Substitutions in an antibody Fv designed against IscA

The target was the Fe-S cluster assembly iron-binding protein IscA from Microbacteriaceae.

Target sequence: MLTLTQNAVTVIRTLATRTDDPRTGGLRIRSEAERESHFAVDLATEPEIGDEVVEDRGARVFLDPVACPRMDKKELDALIDGGSVRFEVRDQERPALL

Starting Fv, numbered sequentially along each chain: VH: QVQLVQSGAEVKKPGASVKVSCKASGYIFIVHVIHWVRQAPGQGLEWIGYIFPIIGDTYYNQKFKNRVTMTRDTSTSTAYMELSRLRSEDTAVYYCARQQIYVGSPSSPFDIWGQGTTLTVSS VL: DIQMTQSPSSLSASVGDRVTITCKASQSLSKGSYNLLNWYQQKPGKAPKLLIYAASYLASGVPSRFSGSGSGTDFTLTISPVQAEDFATYYCQQTLELPFTFGAGTKLELK

Folding the sequences together gives this model.
């Protein structure tokens, strides 16, 4: 399952407050080709049919059917700076064995 | 469908101002940066600046900094570019373009362009 | 400012040919493992159309006969095989730093 950093949660919640329905709005991640390692991003008011919904601390991410398996065990990070919104994905850290 | 539709052609005299509109449809406007680019007749592409619609932040190419103003109306999903103190050298086609965002790449290309607005500045 | 130099300024080709267009940046366009160089196609009277982003990635809906390569300061757009609809002007663009800058363009003409 995709996890979100605190930065990603903050950014996605902030973006969702500017939609017509902040309670259902979120970030949609979709494939533009079947074998891409990076994915197009849009803001959406609701998930599309077939999307997987990841909800964490009030942030919502909608994964299209191609993106969803590619985001498994990944962590999404984000920031807004003065010039853009930037999104990065990295492998989740493996917990230390005890 | 995702598109940017610009206002119609303008004819102006030197010293006047022009305001070009760029209306977005088919996507949620506020998250994508809007860039403005111009092309003089028979010439290449020249970047003017951008506006980030969610916060209204702008950055202008230094060449235009004192003459250009970019604004937006989030309620109508429309970006605007105003160019003042027009000169004959400002005769060009003016484009708005959407900056695409990807997860997993820092590249932010201009994936959707408006049809262009022709500005003619003549005495 | 980063200067972008395209060559050639124009070239002629026949349908079926393999064509290469080069773009050289005045400084490296590398950011991490990515090169922040885009390619656009423009037909007369039309807006530019995105072909390639990050030097080598095809934009959505772009035919696989277009490919991009290169890194650092030196980049190439390849069209193989050239089709009738490919006669146009091609621009490279850097997005590493503001102001964003374009090459002067390369006009591909029917021989």
């Amino acid at each position: 399952m995709l996890t979100l950093t605190q930065n990603a949660v903050t950014v996605i919640r902030t973006l969702a407050t500017r939609t017509d329905d902040p309670r259902t709005g979120g970030l949609r991640i979709r494939s533009e080709a079947e074998r891409e390692s990076h994915f197009a991003v849009d803001l959406a008011t609701e998930p599309e049919i077939g999307d997987e919904v990841v909800e964490d601390r009030g942030a919502r991410v909608f994964l299209d059917p191609v993106a969803c398996p590619r985001m498994d065990k990944k962590e999404l990070d984000a920031l807004i700076d003065g010039g853009s919104v930037r999104f990065e994905v990295r492998d989740q850290e493996r917990p230390a064995l005890l | 469908q995702v598109q940017l539709v610009q206002s119609g052609a303008e004819v102006k005299k030197p010293g006047a101002s022009v305001k070009v509109s760029c209306k977005a449809s088919g996507y949620i406007f506020i998250v994508h940066v809007i860039h403005w680019v111009r092309q003089a007749p028979g010439q290449g592409l020249e970047w003017i600046g951008y506006i980030f619609p969610i916060i209204g932040d702008t950055y202008y190419n230094q060449k235009f900094k004192n003459r250009v103003t970019m604004t937006r109306d989030t309620s109508t999903s429309t970006a605007y570019m105003e160019l003042s103190r027009l000169r004959s050298e400002d005769t060009a086609v003016y484009y708005c373009a959407r900056q695409q965002i990807y997860v997993g790449s820092p590249s932010s290309p201009f994936d959707i362009w408006g049809q262009g607005t022709t500005l003619t500045v003549s005495s | 400012d980063i200067q972008m130099t395209q060559s050639p300024s124009s070239l002629s080709a026949s349908v079926g040919d393999r064509v290469t267009i080069t773009c050289k940046a005045s400084q490296s366009l590398s950011k991490g493992s990515y090169n922040l160089l885009n390619w656009y196609q423009q037909k007369p009277g039309k807006a530019p159309k995105l072909l390639i982003y990050a030097a080598s990635y095809l934009a959505s809906g772009v035919p696989s006969r277009f490919s991009g390569s290169g890194s650092g300061t030196d980049f190439t757009l390849t069209i193989s095989p050239v089709q009738a609809e490919d006669f146009a002007t091609y621009y490279c663009q850097q997005t590493l730093e503001l102001p964003f800058t374009f090459g002067a363009g390369t006009k591909l003409e029917l021989k």

All structures and binding outcomes described here came from computation, and none was measured.

The first mutant combined heavy Ile28Leu/Gly104Leu, and predicted affinity fell sharply. In the parent, heavy Ile28 of CDR-H1 rested against target Leu43 and Ala44, while heavy Gly104 of CDR-H3 grazed target His38, Phe87 and Val89. The mutant could not be placed reliably on the target. Leucine may have been too bulky for the glycine site, but the substitutions were not tested separately, and neither was kept.

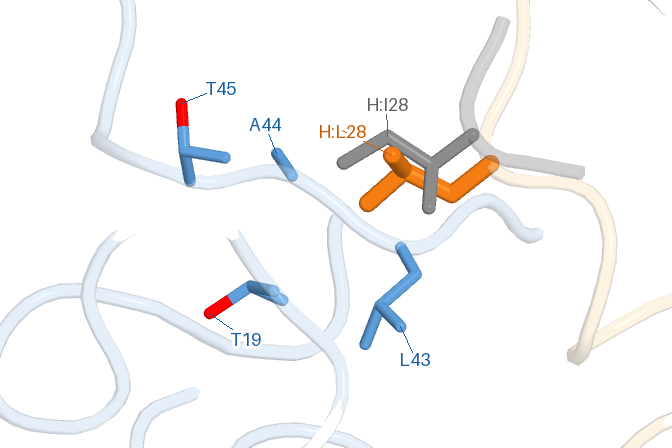
Heavy Ile28Leu near target Leu43 and Ala44, with the old side chain gray, the new one orange and target residues blue. Each close-up shows one of several predicted models, with close polar atoms joined by dashes; the description keeps to bonds found in a majority of the models.

Heavy Ile54Phe, in CDR-H2, produced a large rise in predicted affinity. The isoleucine had touched target Arg18 and formed a backbone hydrogen bond with it. Phenylalanine gave up that bond but lay against target Thr14, Leu15, Arg18 and Ile80, and heavy Ile28 gained contact with target Thr19. The broad ring probably covered a largely nonpolar patch that isoleucine could not span. This mutant became the parent.

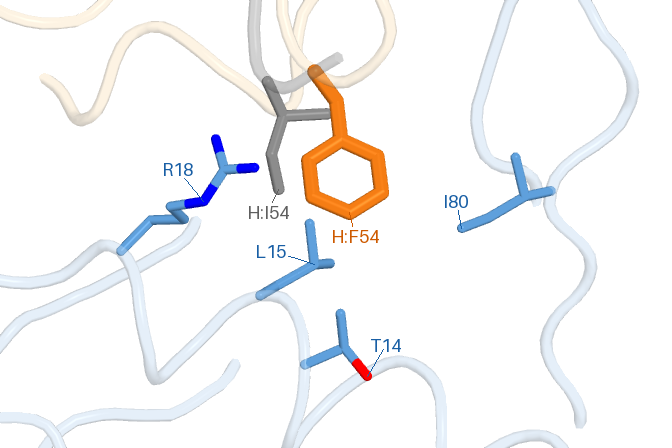
Heavy Ile54Phe with target Thr14, Leu15, Arg18 and Ile80.

With heavy Ile28Lys/Phe52Ile, predicted affinity fell. The lysine formed a salt bridge with target Asp20 and still met Leu43, but left Thr19 and Ala44. In CDR-H2, heavy Ile52 retained target Gly83 and Ser84 but lost Val85, and heavy Phe54 parted from target Arg18 and Ile80. The new charge pair apparently did not make up for the lost packing, and the parent was retained.

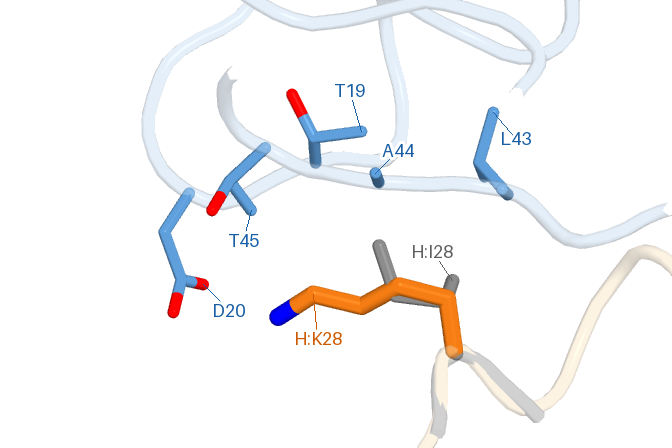
Heavy Ile28Lys with target Thr19, Asp20, Leu43 and Ala44.

Heavy Phe54Leu lowered predicted affinity. Leucine reached target Leu15 and Arg18 but no longer Thr14 or Ile80. Since isoleucine had also fared worse than phenylalanine here, hydrophobicity alone seemed insufficient, and the reach and flat face of the ring were the likely advantage. Phenylalanine stayed.

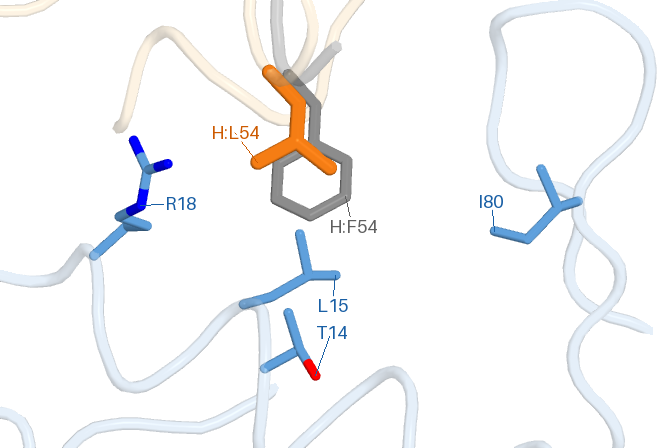
Heavy Phe54Leu beside target Thr14, Leu15, Arg18 and Ile80.

The CDR-H3 substitution heavy Gln100Asp caused a steep fall in predicted affinity. Glutamine had formed a hydrogen bond to target Glu32, whereas the mutant yielded no dependable binding geometry. Aspartate is shorter, lacks the donor amide and would bring a negative charge near the glutamate, any of which could have contributed. It was not carried forward.

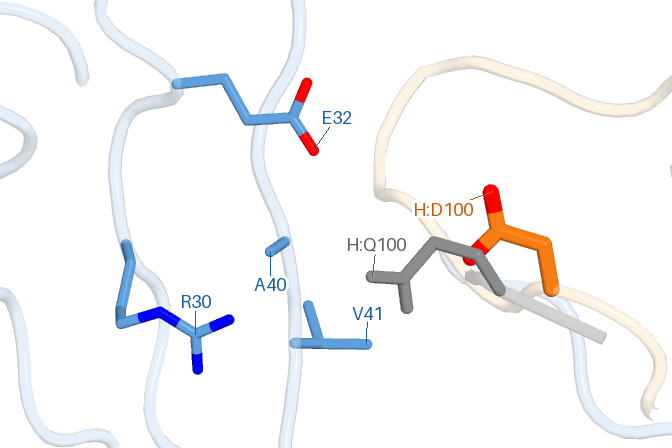
Heavy Gln100Asp among target Arg30, Glu32, Ala40 and Val41.

When heavy Gln100Tyr was paired with light Ser60Met, predicted affinity dropped markedly. Both original residues had engaged target Glu32, the glutamine through its hydrogen bond and the CDR-L2 serine through packing. Both replacements were larger, but without a trustworthy model of the complex their contacts were unknown, and this pair alone could not show which mattered. The parent stood.

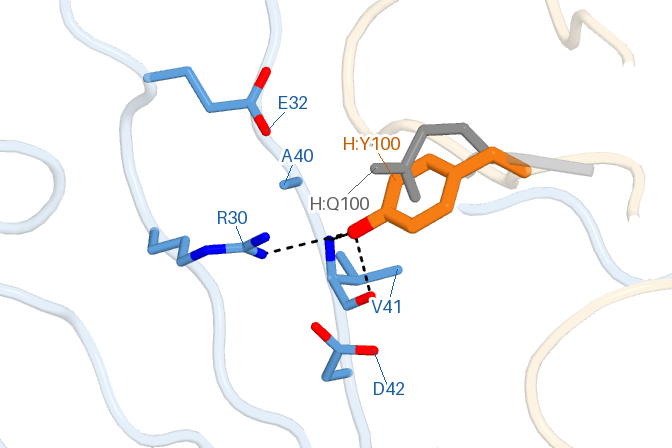
Heavy Gln100Tyr with target Arg30, Glu32, Ala40 and Asp42.

For heavy Tyr50Val/Tyr102Ser, predicted affinity fell far below that of the parent. Heavy Tyr50 in CDR-H2 had covered target Gly83, and heavy Tyr102 in CDR-H3 had hydrogen-bonded to target Glu32 while lying against His38 and Ala40. No reliable arrangement emerged for the mutant. Removing both rings presumably stripped packing from separate parts of the interface, though the share of each was unresolved. Both tyrosines were retained.

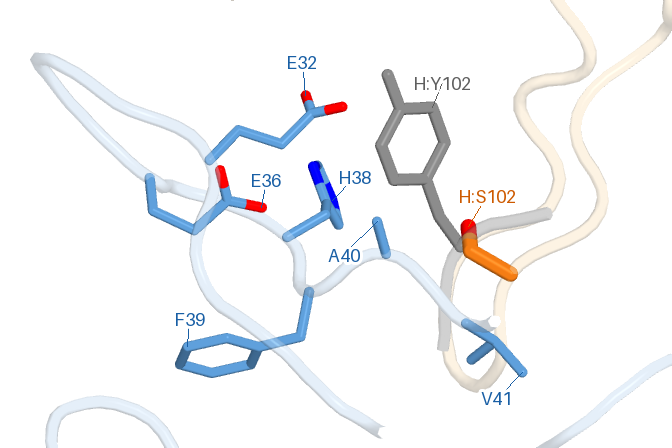
Heavy Tyr102Ser, superimposed on the parent's pose, with target Glu32, His38, Phe39 and Ala40.

Heavy Asp57Asn, in CDR-H2, raised predicted affinity. Aspartate had only brushed target Gly82 and Gly83, whereas asparagine settled against Gly82 and hydrogen-bonded to its backbone. An amide can donate a hydrogen to a backbone carbonyl, which a carboxylate cannot, and this may explain the gain. Elsewhere, heavy Tyr102 and Val103 gained packing against target Phe39, light Tyr34 bonded to target Ser37, and light Ser60 left target Glu32. The mutant became the parent.

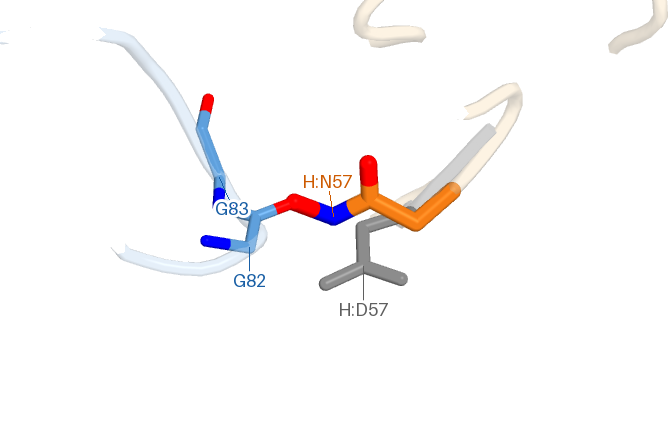
Heavy Asp57Asn next to target Gly82 and Gly83.

After heavy Val33Ile in CDR-H1, predicted affinity fell. Either side chain touched target Ser84, so the extra carbon found no new partner. Meanwhile heavy Tyr50, Tyr102 and Val103 lost packing against target Gly83, His38 and Phe39, respectively, and heavy Asp111 came close to the similarly charged target Glu32. The added bulk may have nudged the surrounding loops out of position. Valine was kept.

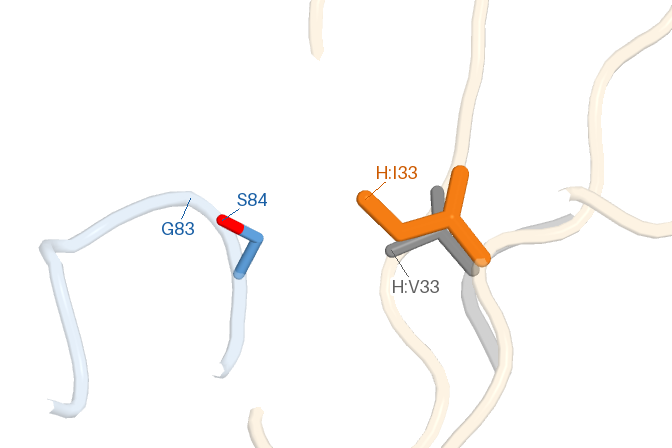
Heavy Val33Ile beside target Gly83 and Ser84.

Heavy Gln100Tyr was then made alone, and predicted affinity fell steeply. In this parent the glutamine only skirted target Arg30, Glu32, Ala40, Val41 and Asp42, yet its replacement left no credible bound structure. Tyrosine was therefore enough to cause a large loss without light Ser60Met. Together with the aspartate result, this suggested a confined site that tolerated neither a large ring nor a negative charge. Glutamine remained.

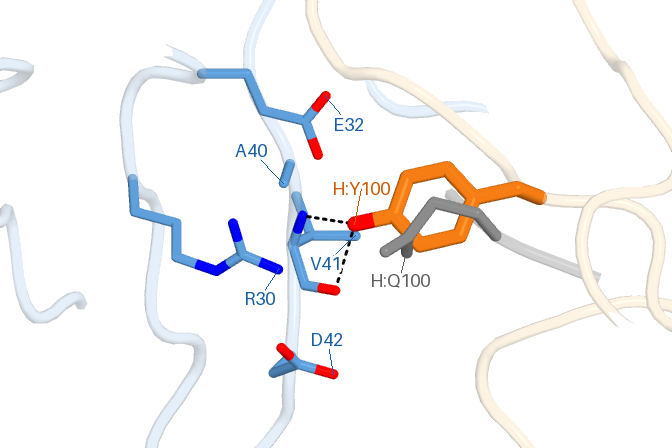
Heavy Gln100Tyr among target Arg30, Glu32, Ala40, Val41 and Asp42.

The mutant carrying heavy Phe52Leu showed a fall in predicted affinity. Like isoleucine before it, leucine met target Gly83 and Ser84 but missed Val85. Heavy Tyr50 exchanged its packing on target Gly83 for a hydrogen bond to the Gly82 backbone, heavy Asn57 lost its own bond there, and heavy Val31 left target Leu43. The ring seemed both to supply reach and to position its neighbours, and it was retained.

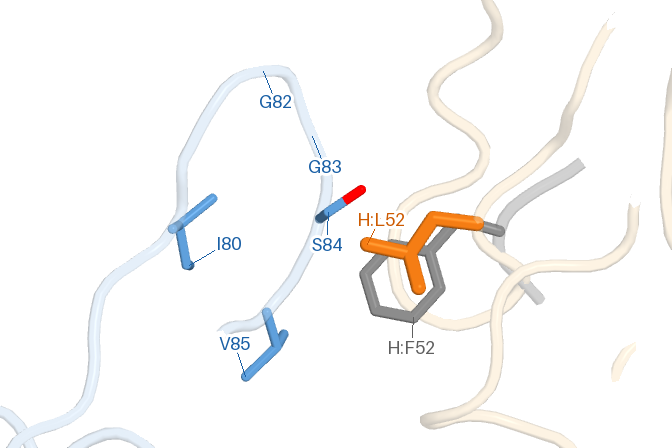
Heavy Phe52Leu with target Gly82, Gly83, Ser84 and Val85.

With heavy Val31Ile/Ser105Thr, predicted affinity rose. In CDR-H1, heavy Ile31 preserved the contacts with target Leu15, Leu43 and Val85 and added Asp42. In CDR-H3, heavy Thr105 lay against target His38 as serine had, although light Tyr34 lost a hydrogen bond to that histidine. Each substitution added a carbon and may have tightened the fit, but neither could be credited separately. Both passed into the new parent.

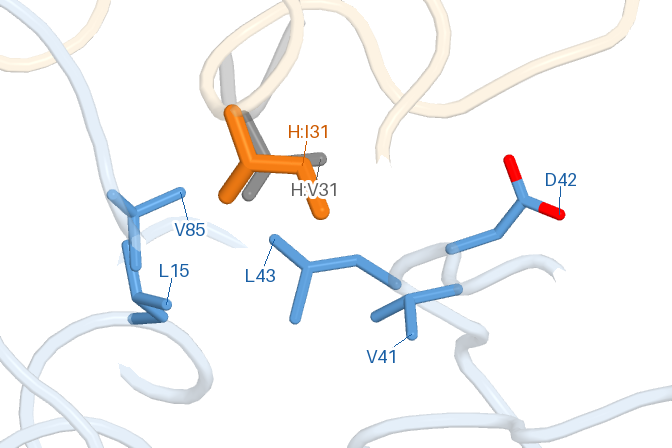
Heavy Val31Ile with target Leu15, Asp42, Leu43 and Val85.

Heavy Ile30Gln/Phe52Ile brought predicted affinity down. The glutamine, in CDR-H1, kept contact with target Arg18 but not Leu43, and heavy Ile52 had no persistent partner. Heavy Ile31 moved from target Asp42 and Val85 to Phe87, and heavy Phe54 lost target Ile80. New contacts from light Tyr53 and Tyr57 to target Arg35 apparently did not offset the reduced nonpolar packing. The cost could not be divided between the substitutions, and neither was adopted.

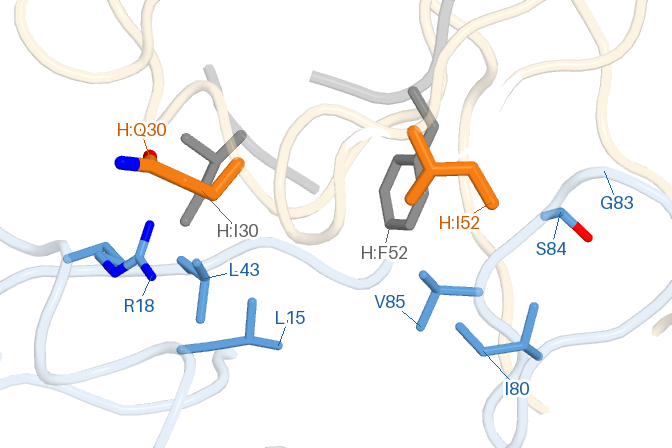
Heavy Ile30Gln/Phe52Ile with target Arg18, Leu43, Gly83, Ser84 and Val85.

Heavy Asn57Pro left predicted affinity essentially unchanged. Proline still rested on target Gly82 but made no hydrogen bond, so that bond appeared dispensable. The advantage of asparagine over aspartate may instead have come from closer packing or removal of the charge, both shared by proline, or the rigidity of proline may have compensated. The parent kept asparagine.

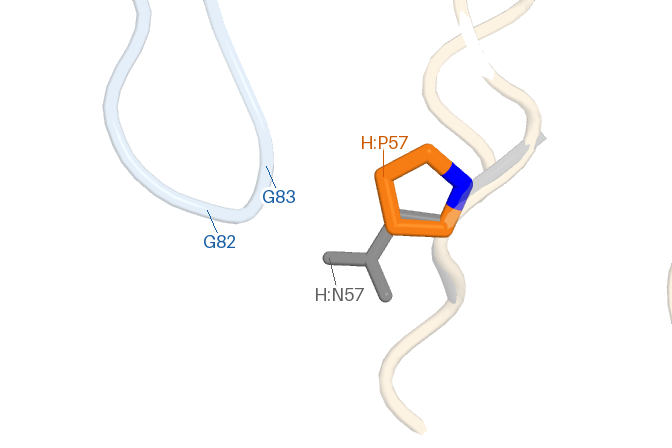
Heavy Asn57Pro beside target Gly82 and Gly83.

The CDR-H3 pair heavy Ile101Val/Tyr102Thr lowered predicted affinity. Valine maintained the main-chain hydrogen bond with target Val41 and the contact with Phe87, but no longer packed against Val41. Threonine only grazed the target, forfeiting the tyrosine's hydrogen bond to target Glu32 and its packing across Glu32, His38, Phe39 and Ala40. Heavy His32 gained a bond to the target Val41 backbone, while heavy Ile31 lost target Asp42 and Val85. The smaller side chains together probably left this strand underfilled, and they were not kept.

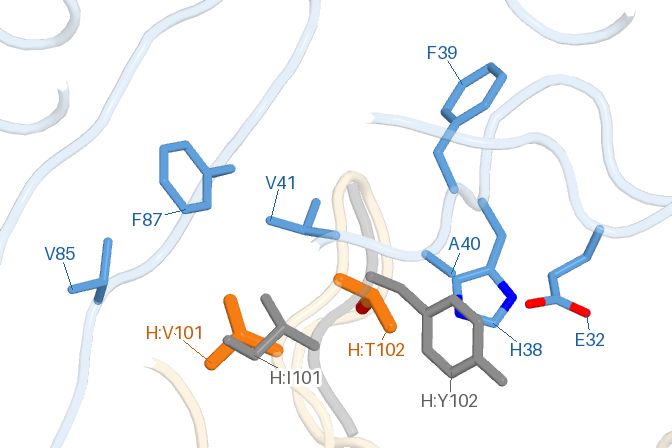
Heavy Ile101Val/Tyr102Thr with target Glu32, His38, Phe39, Val41 and Phe87.

The best design of the series carried heavy Val31Ile/Ile54Phe/Asp57Asn/Ser105Thr. Its predicted affinity was far above that of the starting Fv, and its interface was modelled with confidence.

Final sequence: VH: QVQLVQSGAEVKKPGASVKVSCKASGYIFIIHVIHWVRQAPGQGLEWIGYIFPFIGNTYYNQKFKNRVTMTRDTSTSTAYMELSRLRSEDTAVYYCARQQIYVGTPSSPFDIWGQGTTLTVSS VL: DIQMTQSPSSLSASVGDRVTITCKASQSLSKGSYNLLNWYQQKPGKAPKLLIYAASYLASGVPSRFSGSGSGTDFTLTISPVQAEDFATYYCQQTLELPFTFGAGTKLELK

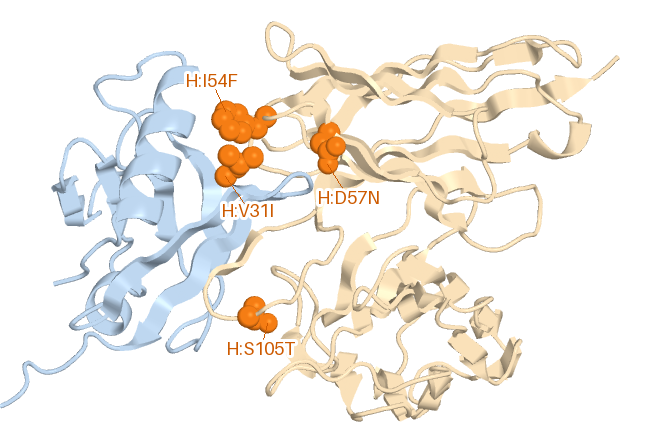
The whole final complex, with the target pale blue, the Fv pale orange and side chains that differ from the start as orange spheres.

Overall, the predictions favored an interface carried mainly by the heavy chain. The clearest preferences were for phenylalanine at heavy 54, spanning target Thr14, Leu15, Arg18 and Ile80, and at heavy 52, reaching target Val85. Aliphatic residues fared worse at both. Isoleucines at heavy 28, 30 and 31 surrounded target Leu43, although those positions were varied only in pairs of substitutions. Beside target Gly82, heavy 57 did best with an uncharged residue that packed closely, either asparagine or proline.

In the favored model, heavy Ile101 and Val103 paired with the backbone of target Val41 and Phe39 and presented nonpolar side chains to Phe87. Heavy Tyr102 reached target Glu32, heavy His32 and Arg98 engaged target Asp42, and heavy Thr105 joined light Tyr53 and Tyr57 around target His38. The predictions disfavored aspartate or tyrosine in place of heavy Gln100, enlargement of heavy Val33 to isoleucine, and combinations that replaced heavy Tyr102 with a small polar residue. Sparse contacts, as at heavy Gln100, did not mean that a position was free to change.